The target is a DUF1476 domain-containing protein from Polymorphobacter.

Target sequence: MTTFDEREAGFEAKFTHDADVEFRIVARANKLLGTWAAGKLGMTPEASEDYARTVVHAEFEKAGHQGVFDKIFSDLAVRGIGISAADVRAAMDATQAEARHQIMDVA

Starting nanobody, numbered sequentially along the chain: DVQLQESGGGLVQAGGSLRLSCAASGSTSDVLVYGWWRQAPGKEREFVARISSRGSTYLADSVKGRFTISIDSAENTLALQMNRLKPEDTAVYYCFAGDDRLYWGQGTQVTVSS

Backbone model:
């Protein structure tokens, strides 16, 4: 159930008084994910940076991470990129884990 | 940097209403999200509500249907309308703004008496 799972994973999570850290992790993850998707879309480096910004914005349009999923999946599907919903969710999970690693290990 | 100033807190009886305001100033053009967290005595901070720069809202289950969040983009003023208040809503309410990091206000006390 995407909405429930994504809501629990967002920076809105009750148990985190480390909201600042979780917010940074989410922002980093969505930038990484946007870069991944821009690569699939064949974008130039400058276009990729702009695209990643739109992915970061999408985080706050729906509950949890649903806005990000909807944007990424739709953008890829419209361009005929053969990436399944499962592949997009796997990329979201991978970029979240990587973002957490980058923020927590440096801190 | 973004500076945030809350107002509108106070003492209210259970079942009553209160409207919090938060004025944002500084580098607000890159802000992605505004919202509210709260902290009751002896408890961790708890998410209350957020609103995106495009107007999309999300509220915690514990306040859904009772609280409404809004923003006046022309005045950079965030509001939280709190209806049907319960003693459990007693807390310091903090306004926040997020771009690539979070900014916090100083907090305003809301006390709901039974």
């Amino acid at each position: 159930m995407t909405t429930f799972d994504e809501r629990e994973a967002g920076f809105e999570a009750k148990f985190t008084h480390d909201a600042d850290v979780e917010f940074r992790i989410v922002a980093r993850a969505n930038k990484l994910l946007g870069t991944w998707a821009a690569g699939k879309l064949g974008m130039t480096p400058e276009a990729s940076e702009d695209y990643a910004r739109t992915v970061v914005h999408a985080e706050f349009e729906k509950a949890g991470h649903q806005g990000v999923f909807d944007k990424i999946f739709s953008d890829l599907a419209v361009r005929g990129i053969g990436i399944s919903a499962a592949d997009v969710r796997a990329a979201m999970d991978a970029t979240q884990a990587e973002a957490r690693h980058q923020i927590m290990d440096v801190a | 940097d973004v500076q945030l100033q809350e107002s509108g807190g106070g003492l209210v009886q259970a079942g009553g209403s209160l409207r919090l305001s938060c004025a944002a100033s500084g580098s607000t053009s890159d802000v992605l999200v505004y919202g509210w967290w709260r902290q009751a005595p002896g408890k961790e901070r708890e998410f209350v509500a957020r609103i995106s720069s495009r107007g999309s809202t999300y509220l915690a289950d514990s306040v859904k249907g009772r609280f409404t969040i809004s923003i006046d983009s022309a005045e950079n003023t965030l509001a939280l309308q709190m209806n049907r208040l319960k003693p459990e809503d007693t807390a310091v309410y903090y306004c926040f703004a997020g771009d690539d990091r979070l900014y916090w206000g100083q907090g305003t006390q809301v006390t709901v008496s039974s």

All structures and effects described here are computed predictions, assessed at the binding interface, and none has been measured.

The first step, Leu102Val in the nanobody's CDR3, makes predicted binding weaker. Leucine rests against target Ala19, Asp20 and Phe23, whereas the valine variant cannot be placed reliably. The shorter, β-branched side chain may not reach this helical surface.

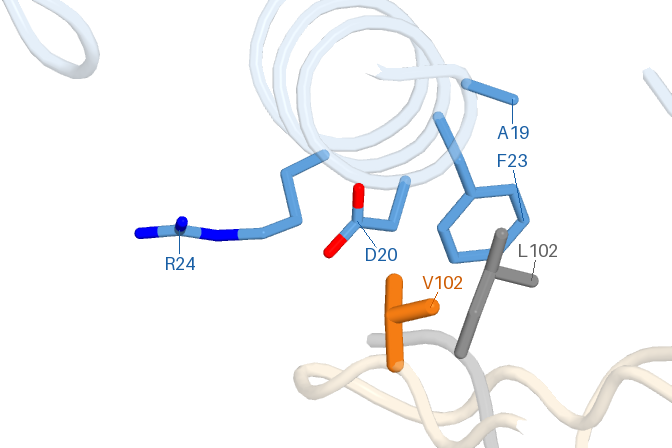
Leu102Val near target Ala19, Asp20 and Phe23, with the old side chain gray, the new one orange and target residues blue. Dashes in these pictures mark polar contacts in a single prediction; a bond that most other predictions lack is treated as absent in the text.

Arg50Ser, in CDR2, scores far below the parent sequence. The arginine forms a salt bridge with target Glu12, hydrogen-bonds to the backbone of Phe60 and Lys62, and lies against Phe60. Serine has neither the charge nor the length for this role, which probably explains why no dependable complex emerges.

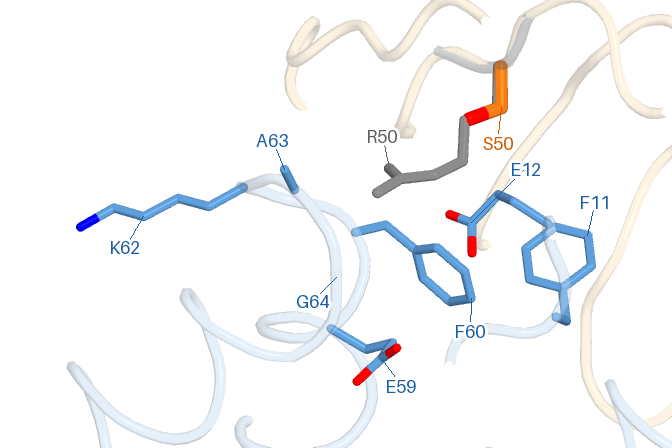
Arg50Ser, overlaid on the parent pose, with target Glu12, Phe60 and Lys62.

With Ser56Asp in CDR2, predicted affinity is much lower. The serine hydrogen-bonds to both the side chain and the backbone of target Glu61. Aspartate gives an uncertain binding mode, plausibly because it replaces a hydrogen-bond donor with a negative charge beside the glutamate.

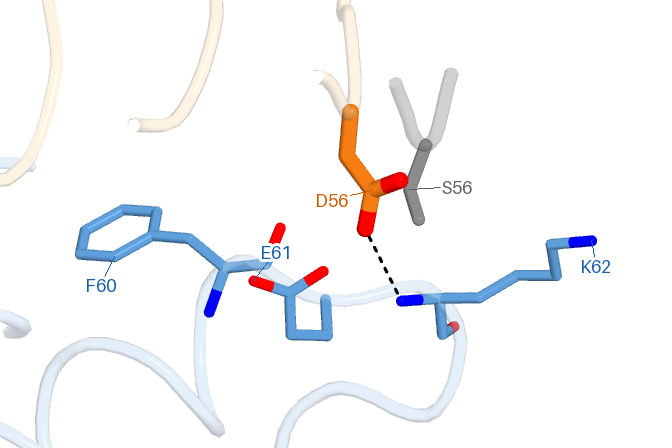
Ser56Asp with target Phe60, Glu61 and Lys62.

Phe96Trp, at the base of CDR3, is predicted to impair binding severely. The phenylalanine makes an aromatic contact with target Phe11. Tryptophan is also aromatic, but the model finds no convincing placement, suggesting that the larger ring does not fit.

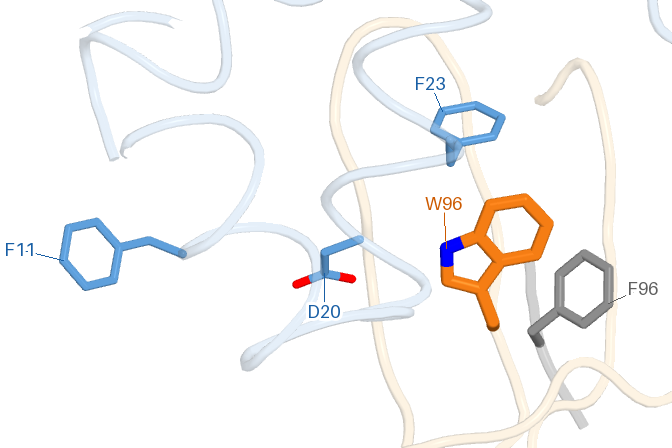
Phe96Trp with target Phe11, Asp20 and Phe23.

The combination Ser53Asp/Arg54Tyr/Leu102Asn is far less likely to bind, by the model. In the parent, Ser53 grazes target His57, Arg54 lies along Glu61, and Leu102 covers Ala19, Asp20 and Phe23. The variant has no reliable geometry. A polar asparagine could suit the largely nonpolar patch poorly, but the three effects cannot be separated.

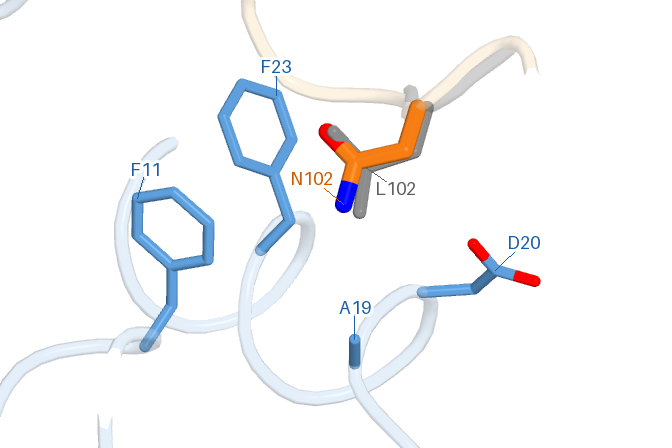
Leu102Asn, overlaid on the parent pose, with target Ala19, Asp20 and Phe23.

Predicted binding is much weaker for Ser52Thr/Tyr58Leu/Phe96Ala. In CDR2, Ser52 touches target Phe60 and hydrogen-bonds to Glu61, while Tyr58 meets Glu12 and Ala63; Phe96 adjoins target Phe11. Removing two rings and adding a branch at position 52 leaves the complex poorly defined, with no single change identifiable as the cause.

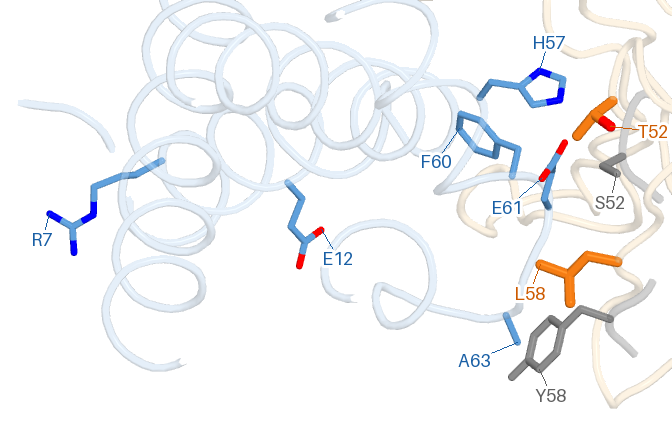
Ser52Thr/Tyr58Leu with target Glu12, Phe60, Glu61 and Ala63.

Leu32Phe/Asp99Ser/Arg101Gln scores far above the parent sequence and replaces it. In CDR1, Leu32 contacts target His57 and Phe60, and phenylalanine extends this to Phe23 and Val56. CDR3 positions 99 and 101 only skim the target before and after, while Val33 loses target Phe23 and Leu102 loses Asp20. A ring that fills out the hydrophobic patch is a plausible source of the gain, although this step does not isolate it.

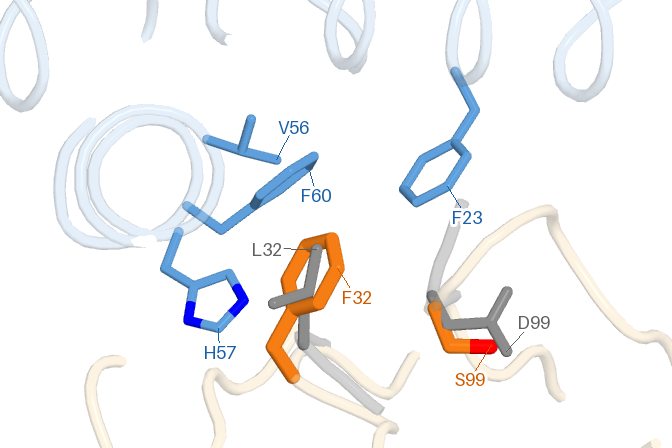
Leu32Phe/Asp99Ser with target Phe23, Val56, His57 and Phe60.

For Val33Met/Ser52Leu/Ser56Leu, predicted affinity is far lower. Val33 in CDR1 and Ser52 both adjoin target Phe60, and the two serines hydrogen-bond to Glu61. The replacements are all larger and nonpolar, so crowding and lost hydrogen bonds could each account for the failure to settle into a clear pose.

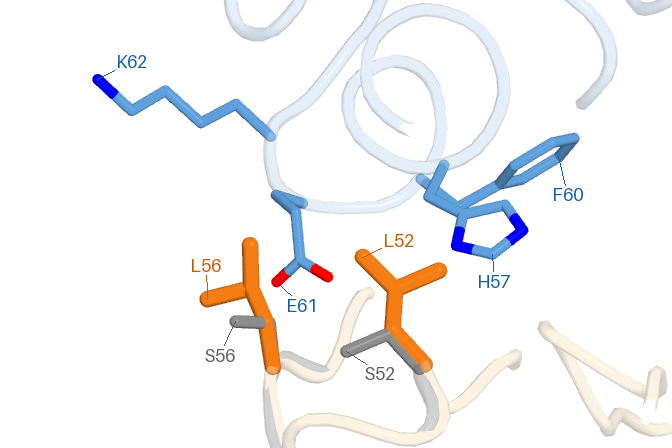
Ser52Leu/Ser56Leu, overlaid on the parent pose, with target Phe60 and Glu61.

Arg54Leu, in CDR2, is predicted to impair binding. Both side chains lie against target Glu61, and Leu102 regains target Asp20, so the contacts do not explain the decline. A positive charge near the glutamate may help even without a salt bridge.

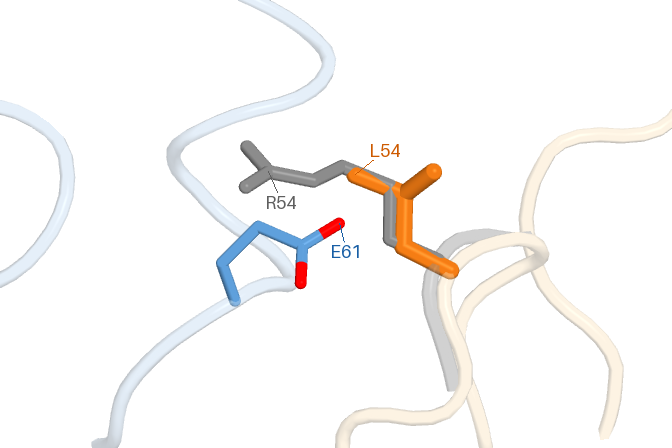
Arg54Leu beside target Glu61.

Asp100Trp, in CDR3, makes predicted binding stronger and is carried into the parent sequence. Aspartate has no persistent partner, whereas tryptophan reaches target Ala27, Lys31 and Val56, probably burying additional nonpolar surface. Elsewhere, Asp30 gains a salt bridge to target Arg53, Ser53 hydrogen-bonds to His57, and Val33 recovers Phe23. In exchange, Phe32, Arg50 and Tyr58 lose target Phe23, Lys62 and Ala63, respectively.

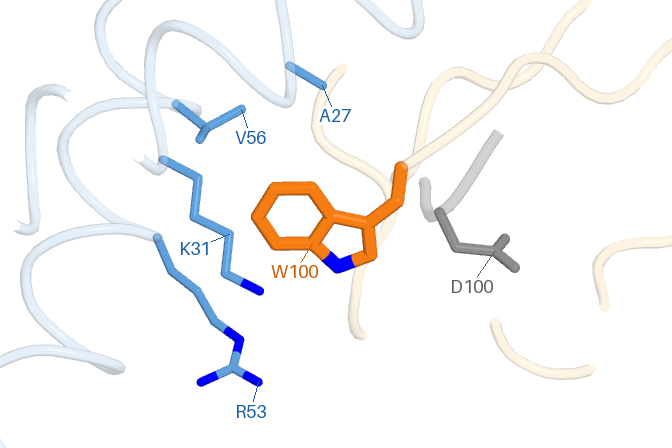
Asp100Trp with target Ala27, Lys31, Arg53 and Val56.

By the model, Asp30Ser/Val33Ile/Gly98Arg is much less likely to bind. It removes the CDR1 salt bridge to target Arg53, enlarges the valine that sits against Phe23 and Phe60, and puts a long side chain where CDR3 just brushes Phe23. No trustworthy complex results. Crowding around Phe23 is one possible cause among these changes.

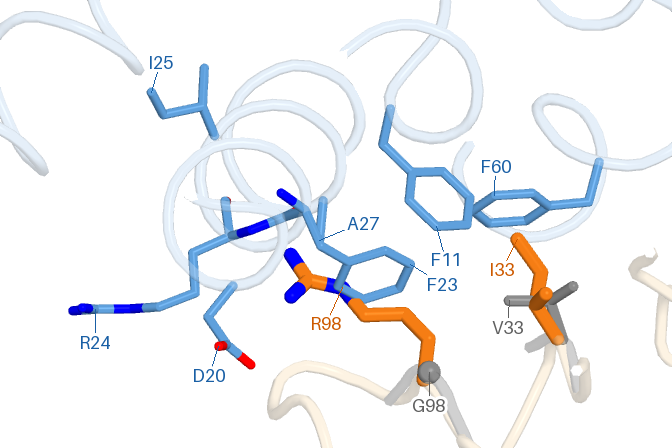
Val33Ile/Gly98Arg, overlaid on the parent pose, with target Phe23 and Phe60.

Ser56Asn leaves predicted affinity essentially unchanged, and serine is retained. Asparagine preserves the hydrogen bond and the close contact with target Glu61, consistent with a neutral polar group being sufficient here.

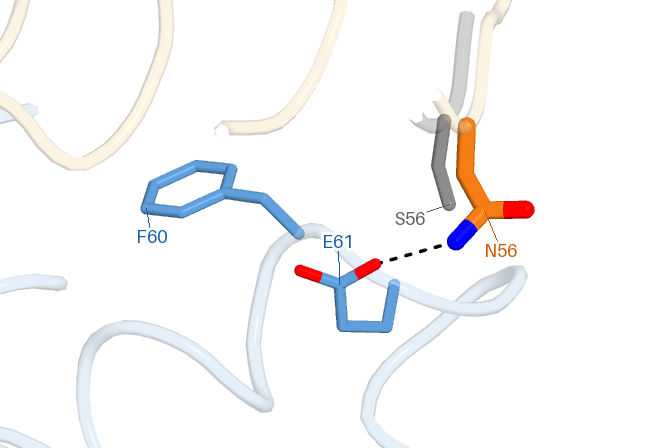
Ser56Asn with target Phe60 and Glu61.

The reversion Phe32Leu scores far below the parent sequence. Leucine keeps target His57 and Phe60 but loses Val56, and the links from Asp30 to target Arg53 and from Ser53 to His57 disappear. Added contacts from Arg50, Tyr58 and framework Trp104 do not compensate. This single change shows the value of Phe32 in the model and suggests that its ring also steadies neighboring interactions.

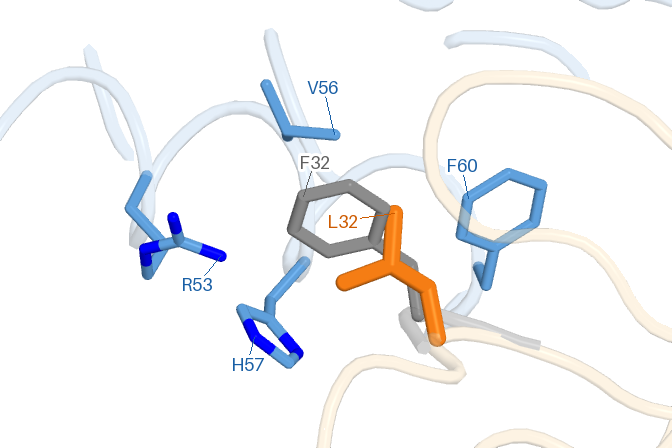
Phe32Leu with target Val56, His57 and Phe60.

With Ser56Lys, predicted binding is about the same, and the parent stands. Lysine stays against target Glu61 without the hydrogen bond, while Phe32 picks up target Arg53. That hydrogen bond thus appears dispensable, perhaps because a favorable charge offsets its loss.

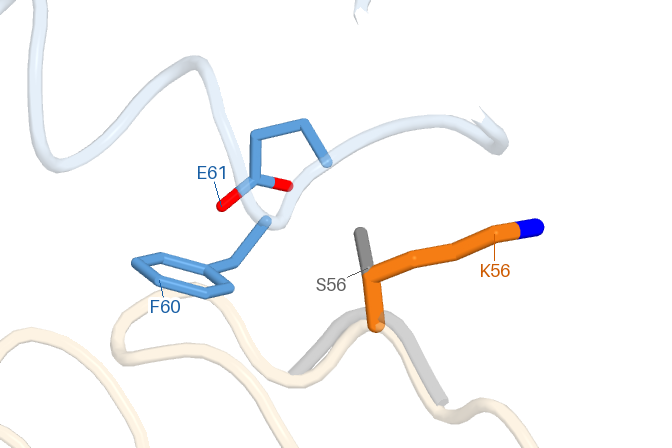
Ser56Lys with target Phe60 and Glu61.

Gly98Tyr is predicted to impair binding heavily. The glycine makes only glancing contact with target Phe23, and the tyrosine variant has no well-defined binding mode. As may also hold for arginine here, a large side chain could lack room or disturb a loop shape that depends on glycine.

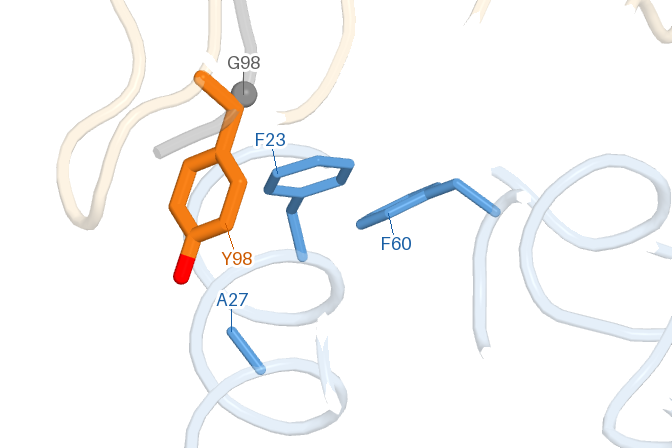
Gly98Tyr with target Phe23, Ala27 and Phe60.

Ser53His, in CDR2, scores level with the parent sequence and is not adopted. The hydrogen bond to target His57 gives way to packing against the same residue, and Tyr58 regains target Ala63. The exchange appears roughly even.

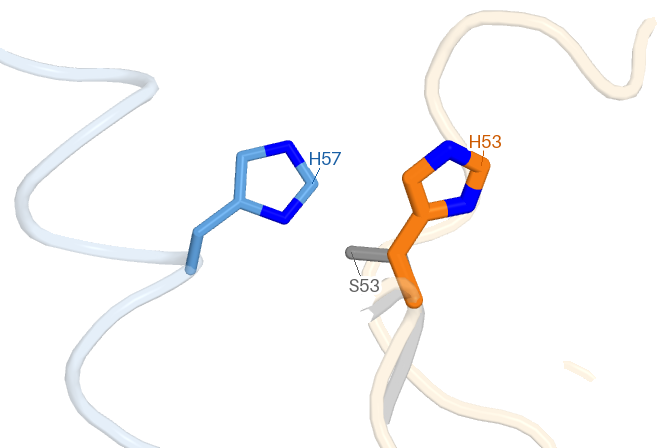
Ser53His beside target His57.

Predicted affinity is lower for Arg54Tyr/Ser56Gly/Gln101Arg. Tyrosine keeps target Glu61 and adds His57, glycine hydrogen-bonds to Glu61 through its backbone but gives up side-chain packing, and position 101 remains against Arg24. Arg50 also recovers its bond to the target Lys62 backbone. Removing a positive charge near Glu61 or adding one beside Arg24 could be costly, but neither is isolated.

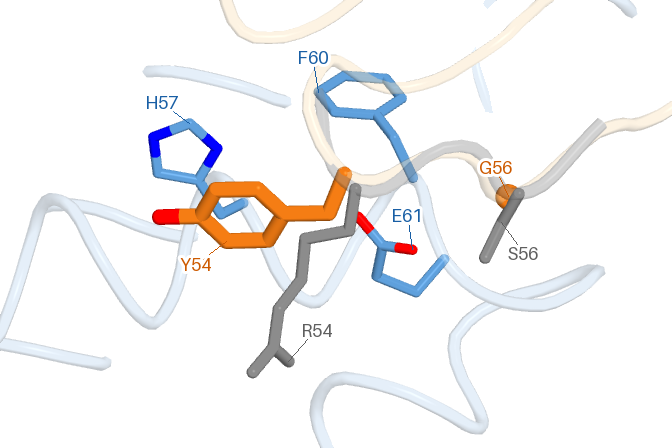
Arg54Tyr/Ser56Gly with target His57, Phe60 and Glu61.

Asp30Glu has no appreciable effect on predicted binding, so aspartate stays. Either acid forms the salt bridge with target Arg53, whose flexible side chain presumably accommodates the difference in length.

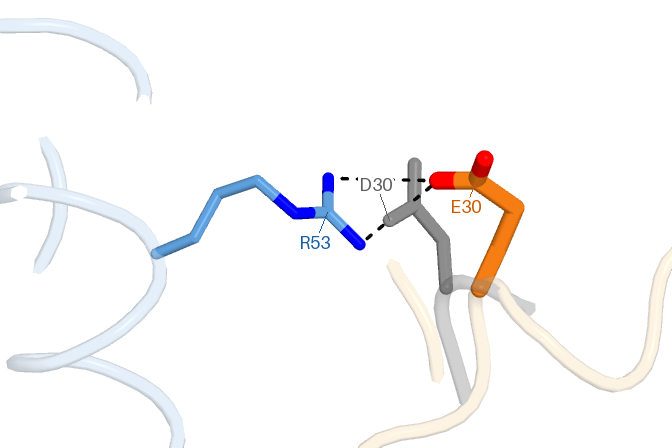
Asp30Glu beside target Arg53.

Asp30Ser/Ser56His/Tyr58Ala is less likely to bind, by the model. Histidine maintains the interactions with target Glu61, but Ser30 cannot form the Arg53 salt bridge and Ala58 no longer reaches Glu12. These losses together probably outweigh new packing of Phe32 against target Arg53 and of Arg50 against Glu12.

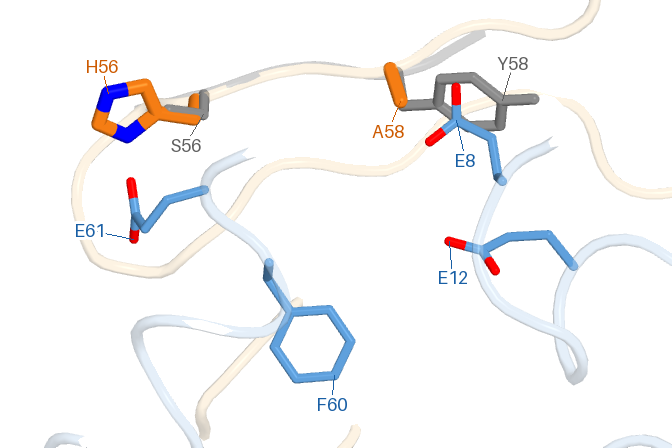
Ser56His/Tyr58Ala with target Glu12, Phe60 and Glu61.

The best design overall carries Leu32Phe/Asp99Ser/Asp100Trp/Arg101Gln. It scores far above the starting nanobody and has a confidently predicted interface.

Final sequence: DVQLQESGGGLVQAGGSLRLSCAASGSTSDVFVYGWWRQAPGKEREFVARISSRGSTYLADSVKGRFTISIDSAENTLALQMNRLKPEDTAVYYCFAGSWQLYWGQGTQVTVSS

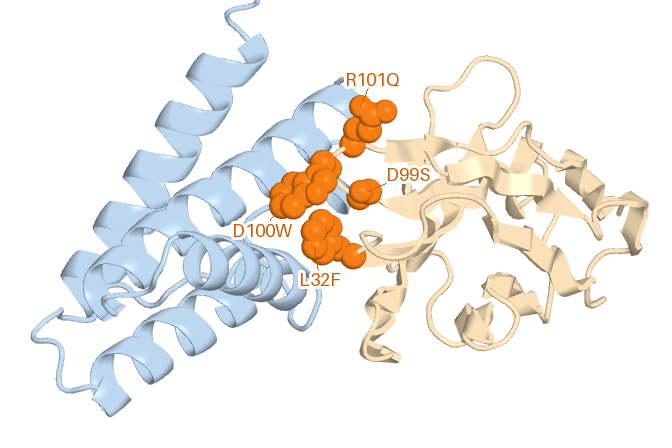
The final complex, with the target pale blue, the nanobody pale orange and side chains that differ from the start as orange spheres.

Against this target, the predictions favor a binder that covers the hydrophobic faces of its helices with closely fitted side chains. Phenylalanine at position 32 serves target Val56, His57 and Phe60, and tryptophan at 100 extends the interface to Ala27 and Lys31. Phe96 against target Phe11 and Leu102 against Ala19 and Phe23 are best kept at their present size. Val33 and the framework contacts of Trp37, Phe47 and Trp104 complete this surface, although none is tested alone.

Among the polar positions, the model prefers Arg50 for target Glu12 and the Phe60 backbone, and Arg54 near Glu61. Either acid at position 30 pairs with target Arg53. Position 53 accepts serine or histidine, and position 56 accepts serine, asparagine or lysine. Ser52 and Tyr58 are reasonable to retain, on the weaker evidence of combined changes. The predictions argue against an acid at position 56, a large side chain in place of Gly98, a larger ring at 96, and shorter side chains at 32, 50 or 102.